# Designing a minibinder for a YlbF family regulator

The target is a bacterial regulator of the YlbF family. The site considered here is a largely helical surface that includes a short loop.

Target sequence: MAGIFDMAKDLGNALARTDEYQNLKRASDAAEEDRDLVDLKNRIQSIEAELQASLQSGQEPSEELRSSYAKTAEELQAMPAFQRVIAAQTNFEKIMYKVNETVAKGIEEGAQSRIIIAS

Starting minibinder, 79 residues: SREKVELFLEGFRVAAEVERKLRREGDFNEEILDVIEELFRLMRAYRDGDPLSMGMSLEEILEEVRSSIERLKRYLRRR

Modelled complex:
């Protein structure tokens, strides 16, 4: 491998083959095809736009609008398809944490392998 | 879950208050405008379940949302 960016690409290829990444991709693909989840995401986007418009005009959003936001957000977070994405994301983040930690250790070891000239 | 909803509502509220203060005072503050833009980008990434587009974990996104809100509140307290 000729350089650090080629090594990084190889690392990315290896990450794509992990069970954690493959589970994340399957969960994400399933969520994109879950009509109820997509509908909730679209609804919460519309509610957020209404909240922003009200607040930017100097008006407090109505209690109905705030309640609708809270209810829709809670429904979204309770969807099994969304929860599967969150769980898969958490597992993949553990892998990424270990990758980052290993890179940091490699940098430290690489710096320590240099000949130190006494001052 | 309810704690996260209240956090995001607070984010919308604080951003609107800062925007009104900037307009009222004629304060062109690019740094604060960037914080507002980043706050909305973070909240969208969390809502969509796509934190990888930000290069962050979900917990890191929530912590950065909290940090951005506090920075905006500090701006509101300035004379």
């Amino acid at each position: 491998m000729a350089g650090i960016f080629d090594m990084a690409k190889d690392l990315g290829n290896a990450l794509a083959r992990t069970d954690e990444y493959q589970n994340l991709k399957r969960a994400s693909d399933a969520a994109e095809e879950d009509r109820d989840l997509v509908d909730l995401k679209n609804r919460i986007q519309s509610i957020e736009a209404e909240l922003q418009a009200s607040l930017q005009s100097g008006q407090e959003p109505s209690e109905e609008l705030r309640s609708s936001y809270a209810k829709t957000a809670e429904e979204l977070q309770a969807m099994p398809a969304f929860q599967r994405v969150i769980a898969a994301q958490t597992n993949f983040e553990k892998i990424m944490y270990k990758v980052n930690e290993t890179v940091a250790k490699g940098i430290e070891e690489g710096a320590q392998s240099r000949i130190i000239i006494a001052s | 879950s309810r704690e996260k909803v209240e956090l995001f509502l607070e984010g919308f509220r604080v951003a609107a208050e800062v925007e009104r203060k900037l307009r009222r005072e004629g304060d062109f503050n690019e740094e604060i405008l960037d914080v507002i833009e980043e706050l909305f980008r973070l909240m969208r990434a969390y809502r969509d379940g796509d934190p990888l587009s930000m290069g962050m974990s979900l917990e890191e996104i929530l912590e950065e949302v909290r940090s951005s809100i506090e920075r905006l509140k500090r701006y509101l307290r300035r004379r």

Nothing here is measured in a laboratory: the structures and all effects on binding are computed predictions. Each design makes several replacements in the baseline, the best binder so far, and they carry forward only if the design improves on it. Replaced residues are always the binder's, and the residues they touch are the target's.

## The first helix and the area around target E48

What happens with R2→A, F12→Y, R13→Y and A16→V? In the baseline, F12 rests against target E48 and Q52, and A16 against L55, while R2 grazes E74 and R13 grazes L55 and E60.

The modelled interaction gets weaker. Y12 hydrogen-bonds to target E48, Y13 does so to R66, and V16 reaches Q56, while binder R20 loses its packing against G58. These mostly added contacts do not explain the decline.

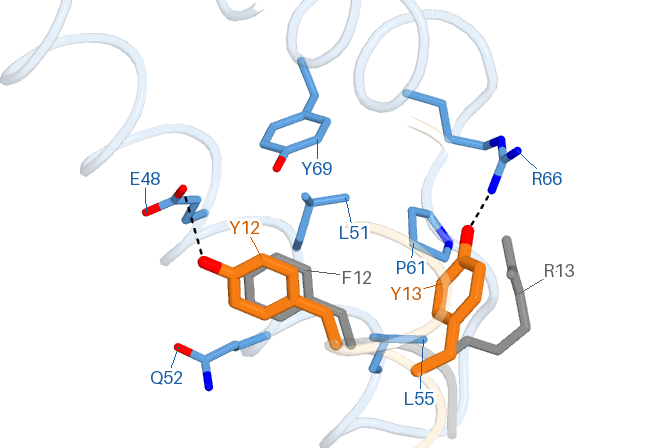
F12→Y and R13→Y, with old side chains in gray, new ones in orange, and target residues, including E48, L55 and R66, in blue. In every panel, a dashed line is a polar contact in that particular model; some don't hold up in repeat predictions, and the text doesn't count them.

How do F12→L, F40→L and R47→V fare? F12 lies on target E48 and Q52, F40 skims Q52, and R47 leans on I44 while forming a salt bridge with E48.

They weaken the modelled interaction. L12 moves to target L51, and the short V47 makes only glancing contacts. Losing arginine's reach and charge may be the cost, although binder R44 picks up a salt bridge to E48.

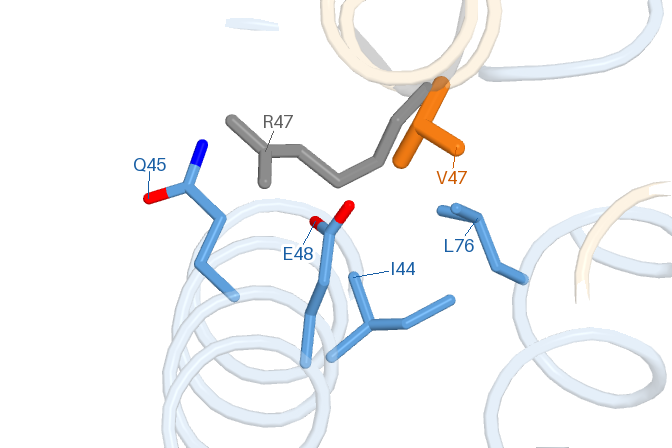
R47→V beside target I44, Q45, E48 and L76.

What about F8→L, A16→L and F40→Q? A16 sits against target L55, while the two phenylalanines brush Y69 and Q52, respectively.

The modelled interaction is much weaker, and the binder cannot be placed reliably. Leucine may crowd the space at position 16, but there are no contacts to check this against.

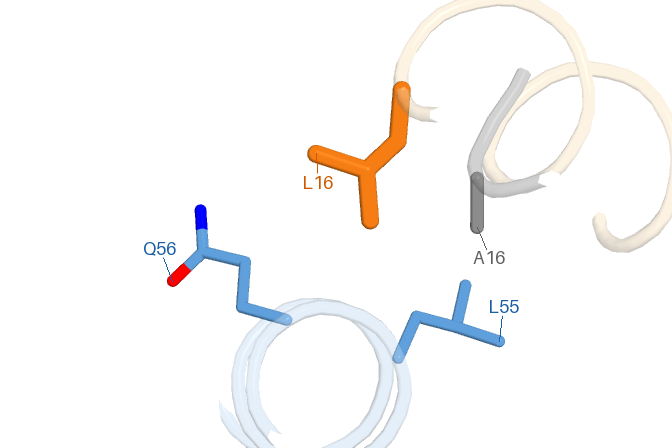
A16→L with target L55 and Q56.

What follows from L9→S, R20→K, R47→E and L58→V? L9 touches target L51 and Y69, R20 bonds to the L55 backbone, R47 pairs with E48, and L58 lies against I86 and Q89.

The result is a weaker modelled interaction. The binder shifts, K20 pairs with target E60, and V58 keeps a backbone bond to E93. S9 gives up most of leucine's packing, and E47, despite bonding to Y69, puts a negative charge near E48; either could contribute.

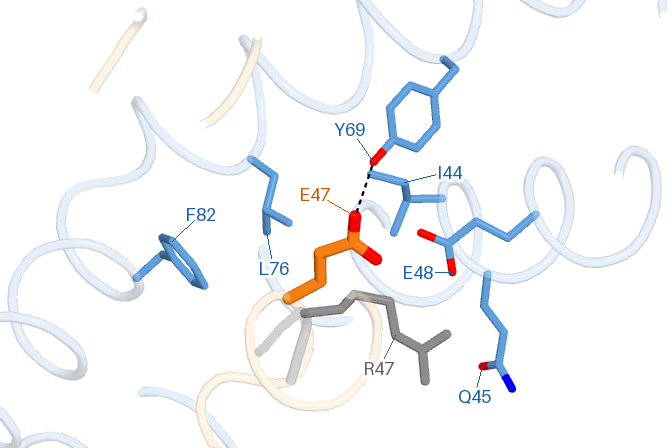
R47→E among target I44, E48, Y69 and L76.

How does the binder respond to F12→W, E19→I, R47→K and L58→I? F12 and R47 both contact target E48, E19 hydrogen-bonds to Q56, and L58 meets I86, Q89 and E93.

The modelled interaction weakens sharply, leaving no dependable arrangement of the complex. Keeping a positive charge at position 47 is not enough in this combination, though no single replacement can be blamed.

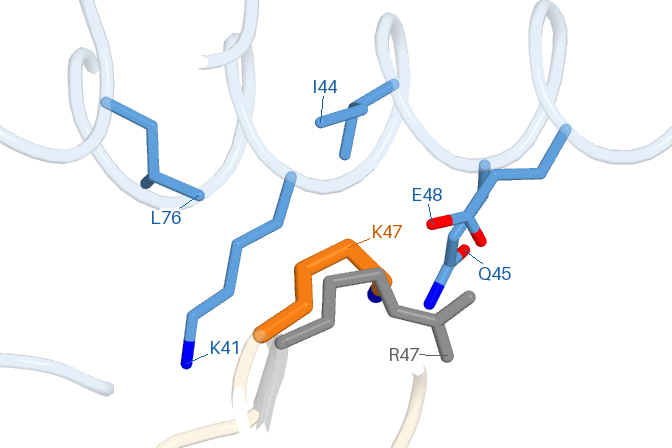
R47→K near target K41, I44 and E48.

What do F12→M, A16→M, E19→L and R47→I do? The old residues contact a target strip comprising I44, E48, Q52, L55 and Q56.

Here the modelled interaction gets weaker. The binder settles differently, with M12 on target L51 and Y69, M16 on P61 and R66, and L19 on L55 and P61. I47 still touches I44 but cannot form a salt bridge, so the added nonpolar contact may not repay the lost polar bonds.

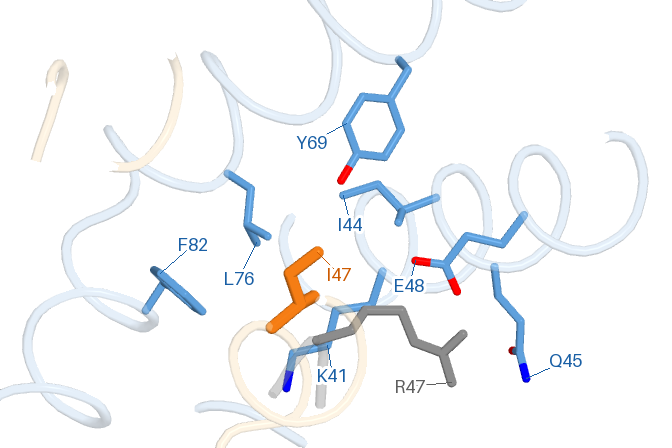
R47→I with target K41, I44, E48 and L76.

## The target's Y69 patch and E60 loop

What comes of K4→I, V5→I, F12→Y and E17→R? V5 rests on target Y69 and A70, and F12 on E48 and Q52; K4 and E17 have no lasting partner.

The modelled interaction gets stronger, and all four replacements enter the baseline. I5, larger by one carbon, also reaches target A73, E74 and Q77. R17 forms a salt bridge with E60, Y12 lies on L51, and I4 has no regular contact. Broader packing and better charge pairing are both plausible reasons.

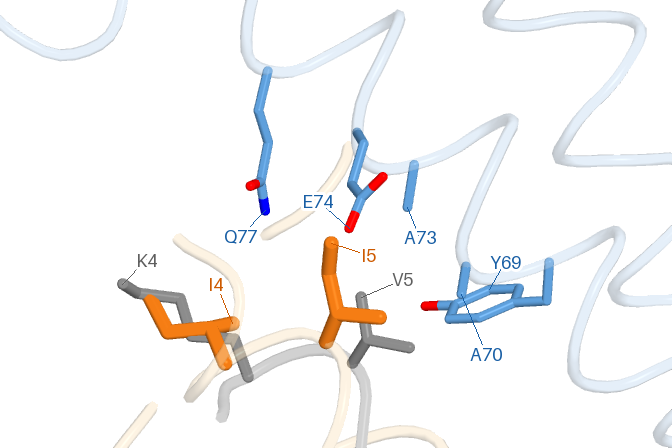
V5→I and K4→I, with target Y69, A70, A73, E74 and Q77.

Where do S1→L, R13→G and A16→P lead? S1 makes a backbone hydrogen bond with target Q77, R13 grazes E60, and A16 lies against L55 and E60.

They lead to a far weaker modelled interaction. L1 loses the Q77 bond, and binder R23 loses one to the Q56 backbone. P16 keeps alanine's partners, but proline and glycine both tend to destabilize helices, so the first helix itself may suffer.

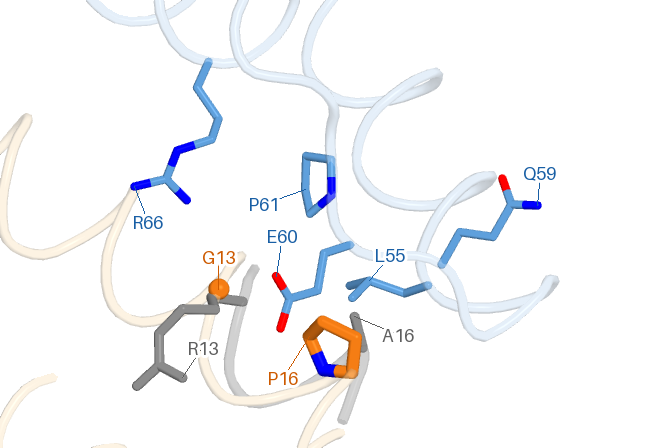
A16→P and R13→G near target L55, E60 and R66.

What is the effect of I5→V, Y12→F and S68→T? I5 spans the target patch from Y69 to Q77, Y12 touches L51, and S68 has no consistent contact.

The modelled interaction weakens. V5 no longer reaches target E74 or Q77, F12 touches L51 and Y69, and T68 remains unengaged. This suggests that I5, Y12 or both contribute to the earlier gain.

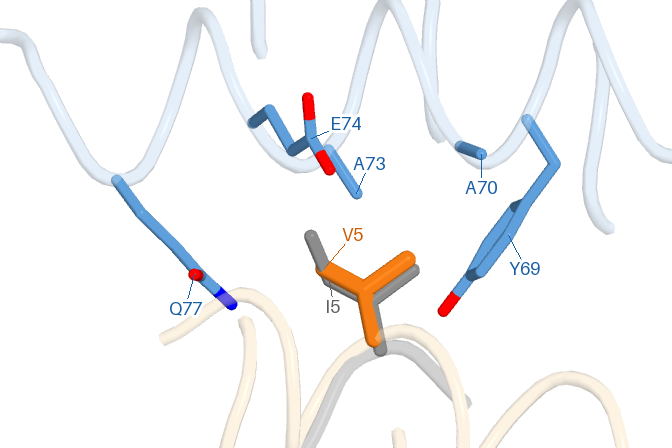
I5→V facing target Y69, A70, A73, E74 and Q77.

How do R2→S, R13→Y, E19→Q and R20→F compare with the baseline? R2 forms a salt bridge with target E74 and R20 with E60; R13 skims E60, and E19 rests on L55.

They make the modelled interaction much weaker. Y13 settles against target P61 and R66, but both salt bridges disappear, as does the one from binder R17 to E60. Removing three arginines near acidic target residues probably outweighs the new contacts.

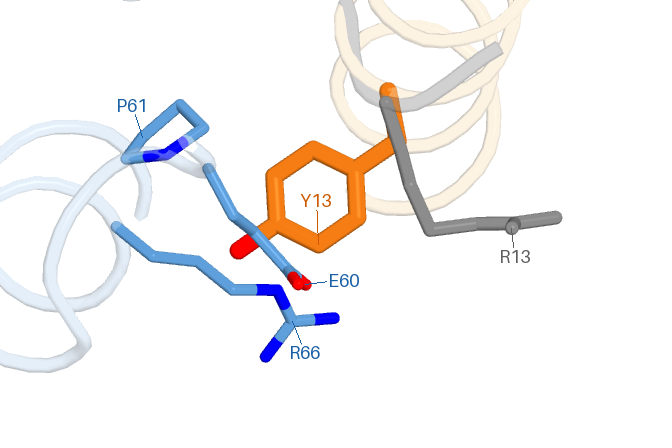
R13→Y beside target E60, P61 and R66.

## The target's helical surface, from E48 to E93

What changes with E19→M, F40→V and P51→S? E19 contacts target L55, F40 contacts Q52 and L55, and P51 sits on Q89.

The modelled interaction strengthens, making this design the baseline. M19 lies along target L55 and Q56, V40 keeps only faint contact, and S51 hydrogen-bonds to Q89 and E93. Methionine plausibly suits the nonpolar L55, and serine can donate hydrogen bonds where proline cannot, but their effects are not separated.

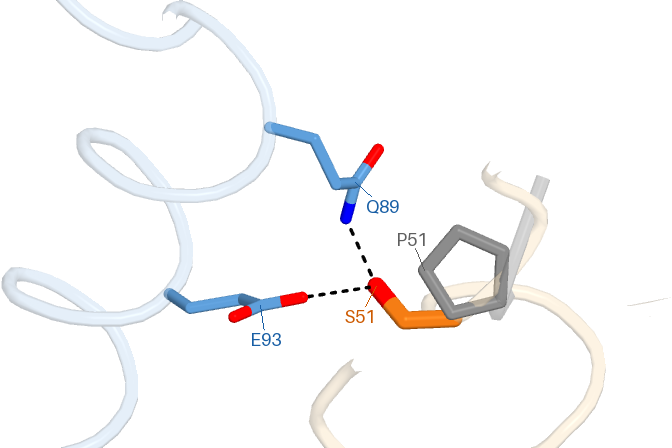
P51→S with target Q89 and E93.

What if the replacements are I5→K, A15→F and R44→T? I5 covers target Y69, A70, A73 and E74, A15 touches L55, and R44 forms a salt bridge with E48 and a hydrogen bond with Q52.

The modelled interaction becomes far weaker, with no trustworthy placement of the binder. A charge on a largely nonpolar patch, crowding at position 15 and the loss of arginine's bonds are all possible causes.

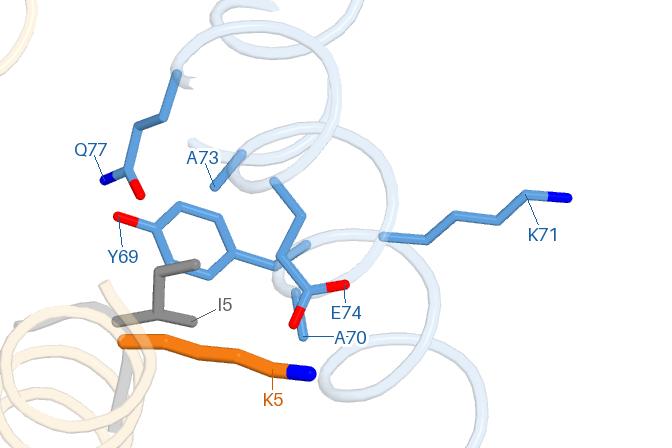
I5→K laid onto the baseline's pose, with target Y69, A70, A73 and E74.

How does a design with I5→A, M19→E and S51→P do? I5 occupies the target's Y69 patch, M19 meets L55 and Q56, and S51 bonds to Q89 and E93.

Its modelled interaction is much weaker. A5 retains only target A70, E19 only L55, and P51 rests on Q89 without serine's hydrogen bonds. Thinner contact in three places likely adds up.

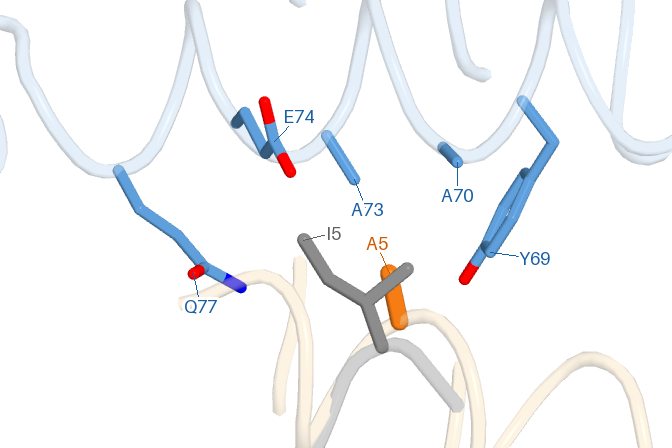
I5→A opposite target Y69, A70, A73 and E74.

What results from I5→L, A15→W, R17→N and I36→N? I5 reaches from target Y69 to E74, A15 sits on L55, R17 pairs with E60, and I36 brushes L55.

A weaker modelled interaction results. The binder repositions, with L5 on only target Y69 and A70, W15 on Q52 and Q56, and neither asparagine engaged. The lost salt bridge may matter, as may leucine's different branching or tryptophan's bulk.

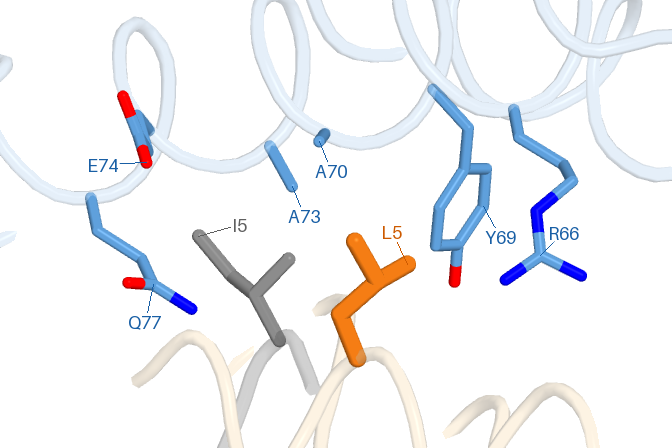
I5→L among target Y69, A70, A73 and E74.

## The edges of the interface

What do F8→I, D27→V and D48→E bring? F8 grazes target Y69, and neither aspartate has a regular partner.

The modelled interaction stays about the same, so the baseline stands. I8 packs against target Y69 and binder G49 gains a backbone bond to Q89, while contacts with target L76 and E93 are lost. These changes may cancel out.

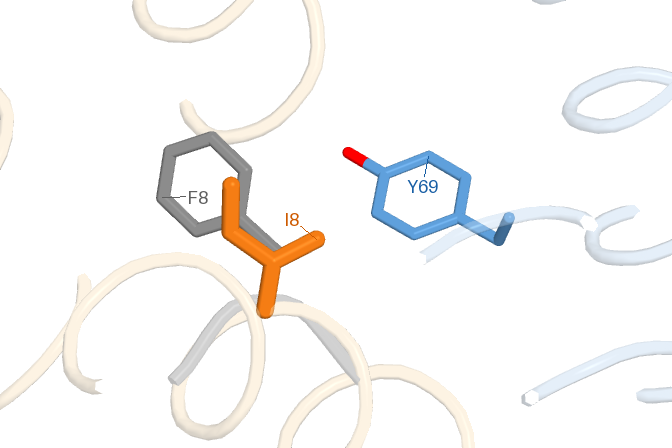
F8→I next to target Y69.

And what about F8→I with D50→A and R78→S? F8 again starts in light contact with target Y69, while D50 and R78 touch nothing consistently.

The modelled interaction is essentially unchanged, and the replacements are not kept. I8 again meets target Y69, A50 skims Q89, and binder D48 pairs with K41, while binder R47 leaves L76. Position 8 appears to tolerate isoleucine without clear benefit.

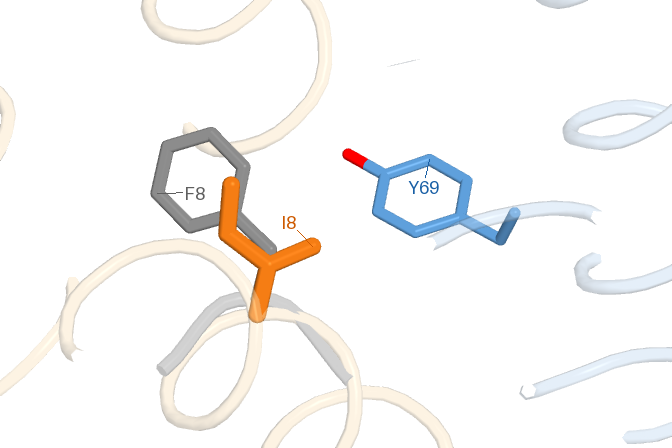
F8→I shown with target Y69.

## The whole interface

The best design overall is: SREIIELFLEGYRVAARVMRKLRREGDFNEEILDVIEELVRLMRAYRDGDSLSMGMSLEEILEEVRSSIERLKRYLRRR

It carries K4→I, V5→I, F12→Y, E17→R, E19→M, F40→V and P51→S. Its modelled interaction is far stronger than the starting binder's, and its interface is predicted with confidence.

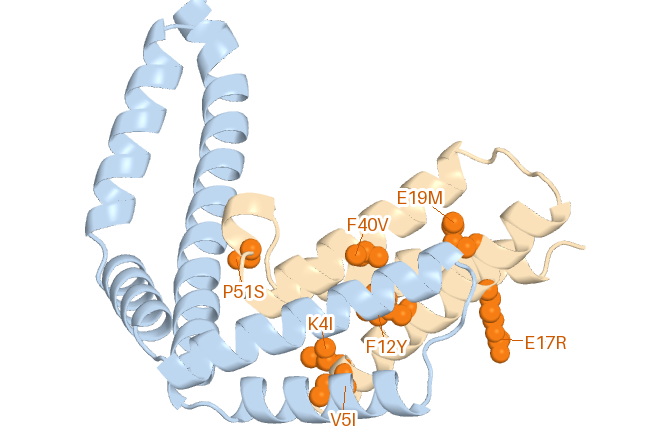
The final complex, with the target in pale blue, the binder in pale orange, and side chains that differ from the start as orange spheres.

Because replacements come in groups, preferences at single positions are inferences. Along the binder's first helix, the predictions favor a largely nonpolar face: I5 and L9 at target Y69, with Y12, M19 and the small A15 and A16 around target L55. They favor arginines opposite the target's acids, with R2 at E74, R17 and R20 at E60, and R44 and R47 at E48. Near target Q89 and E93, they favor a small hydrogen-bonding side chain at binder position 51, with L58 packing alongside.

The predictions disfavor designs that shrink or charge position 5, enlarge positions 15 or 16, put glycine and proline into the first helix, or give up the salt-bridging arginines.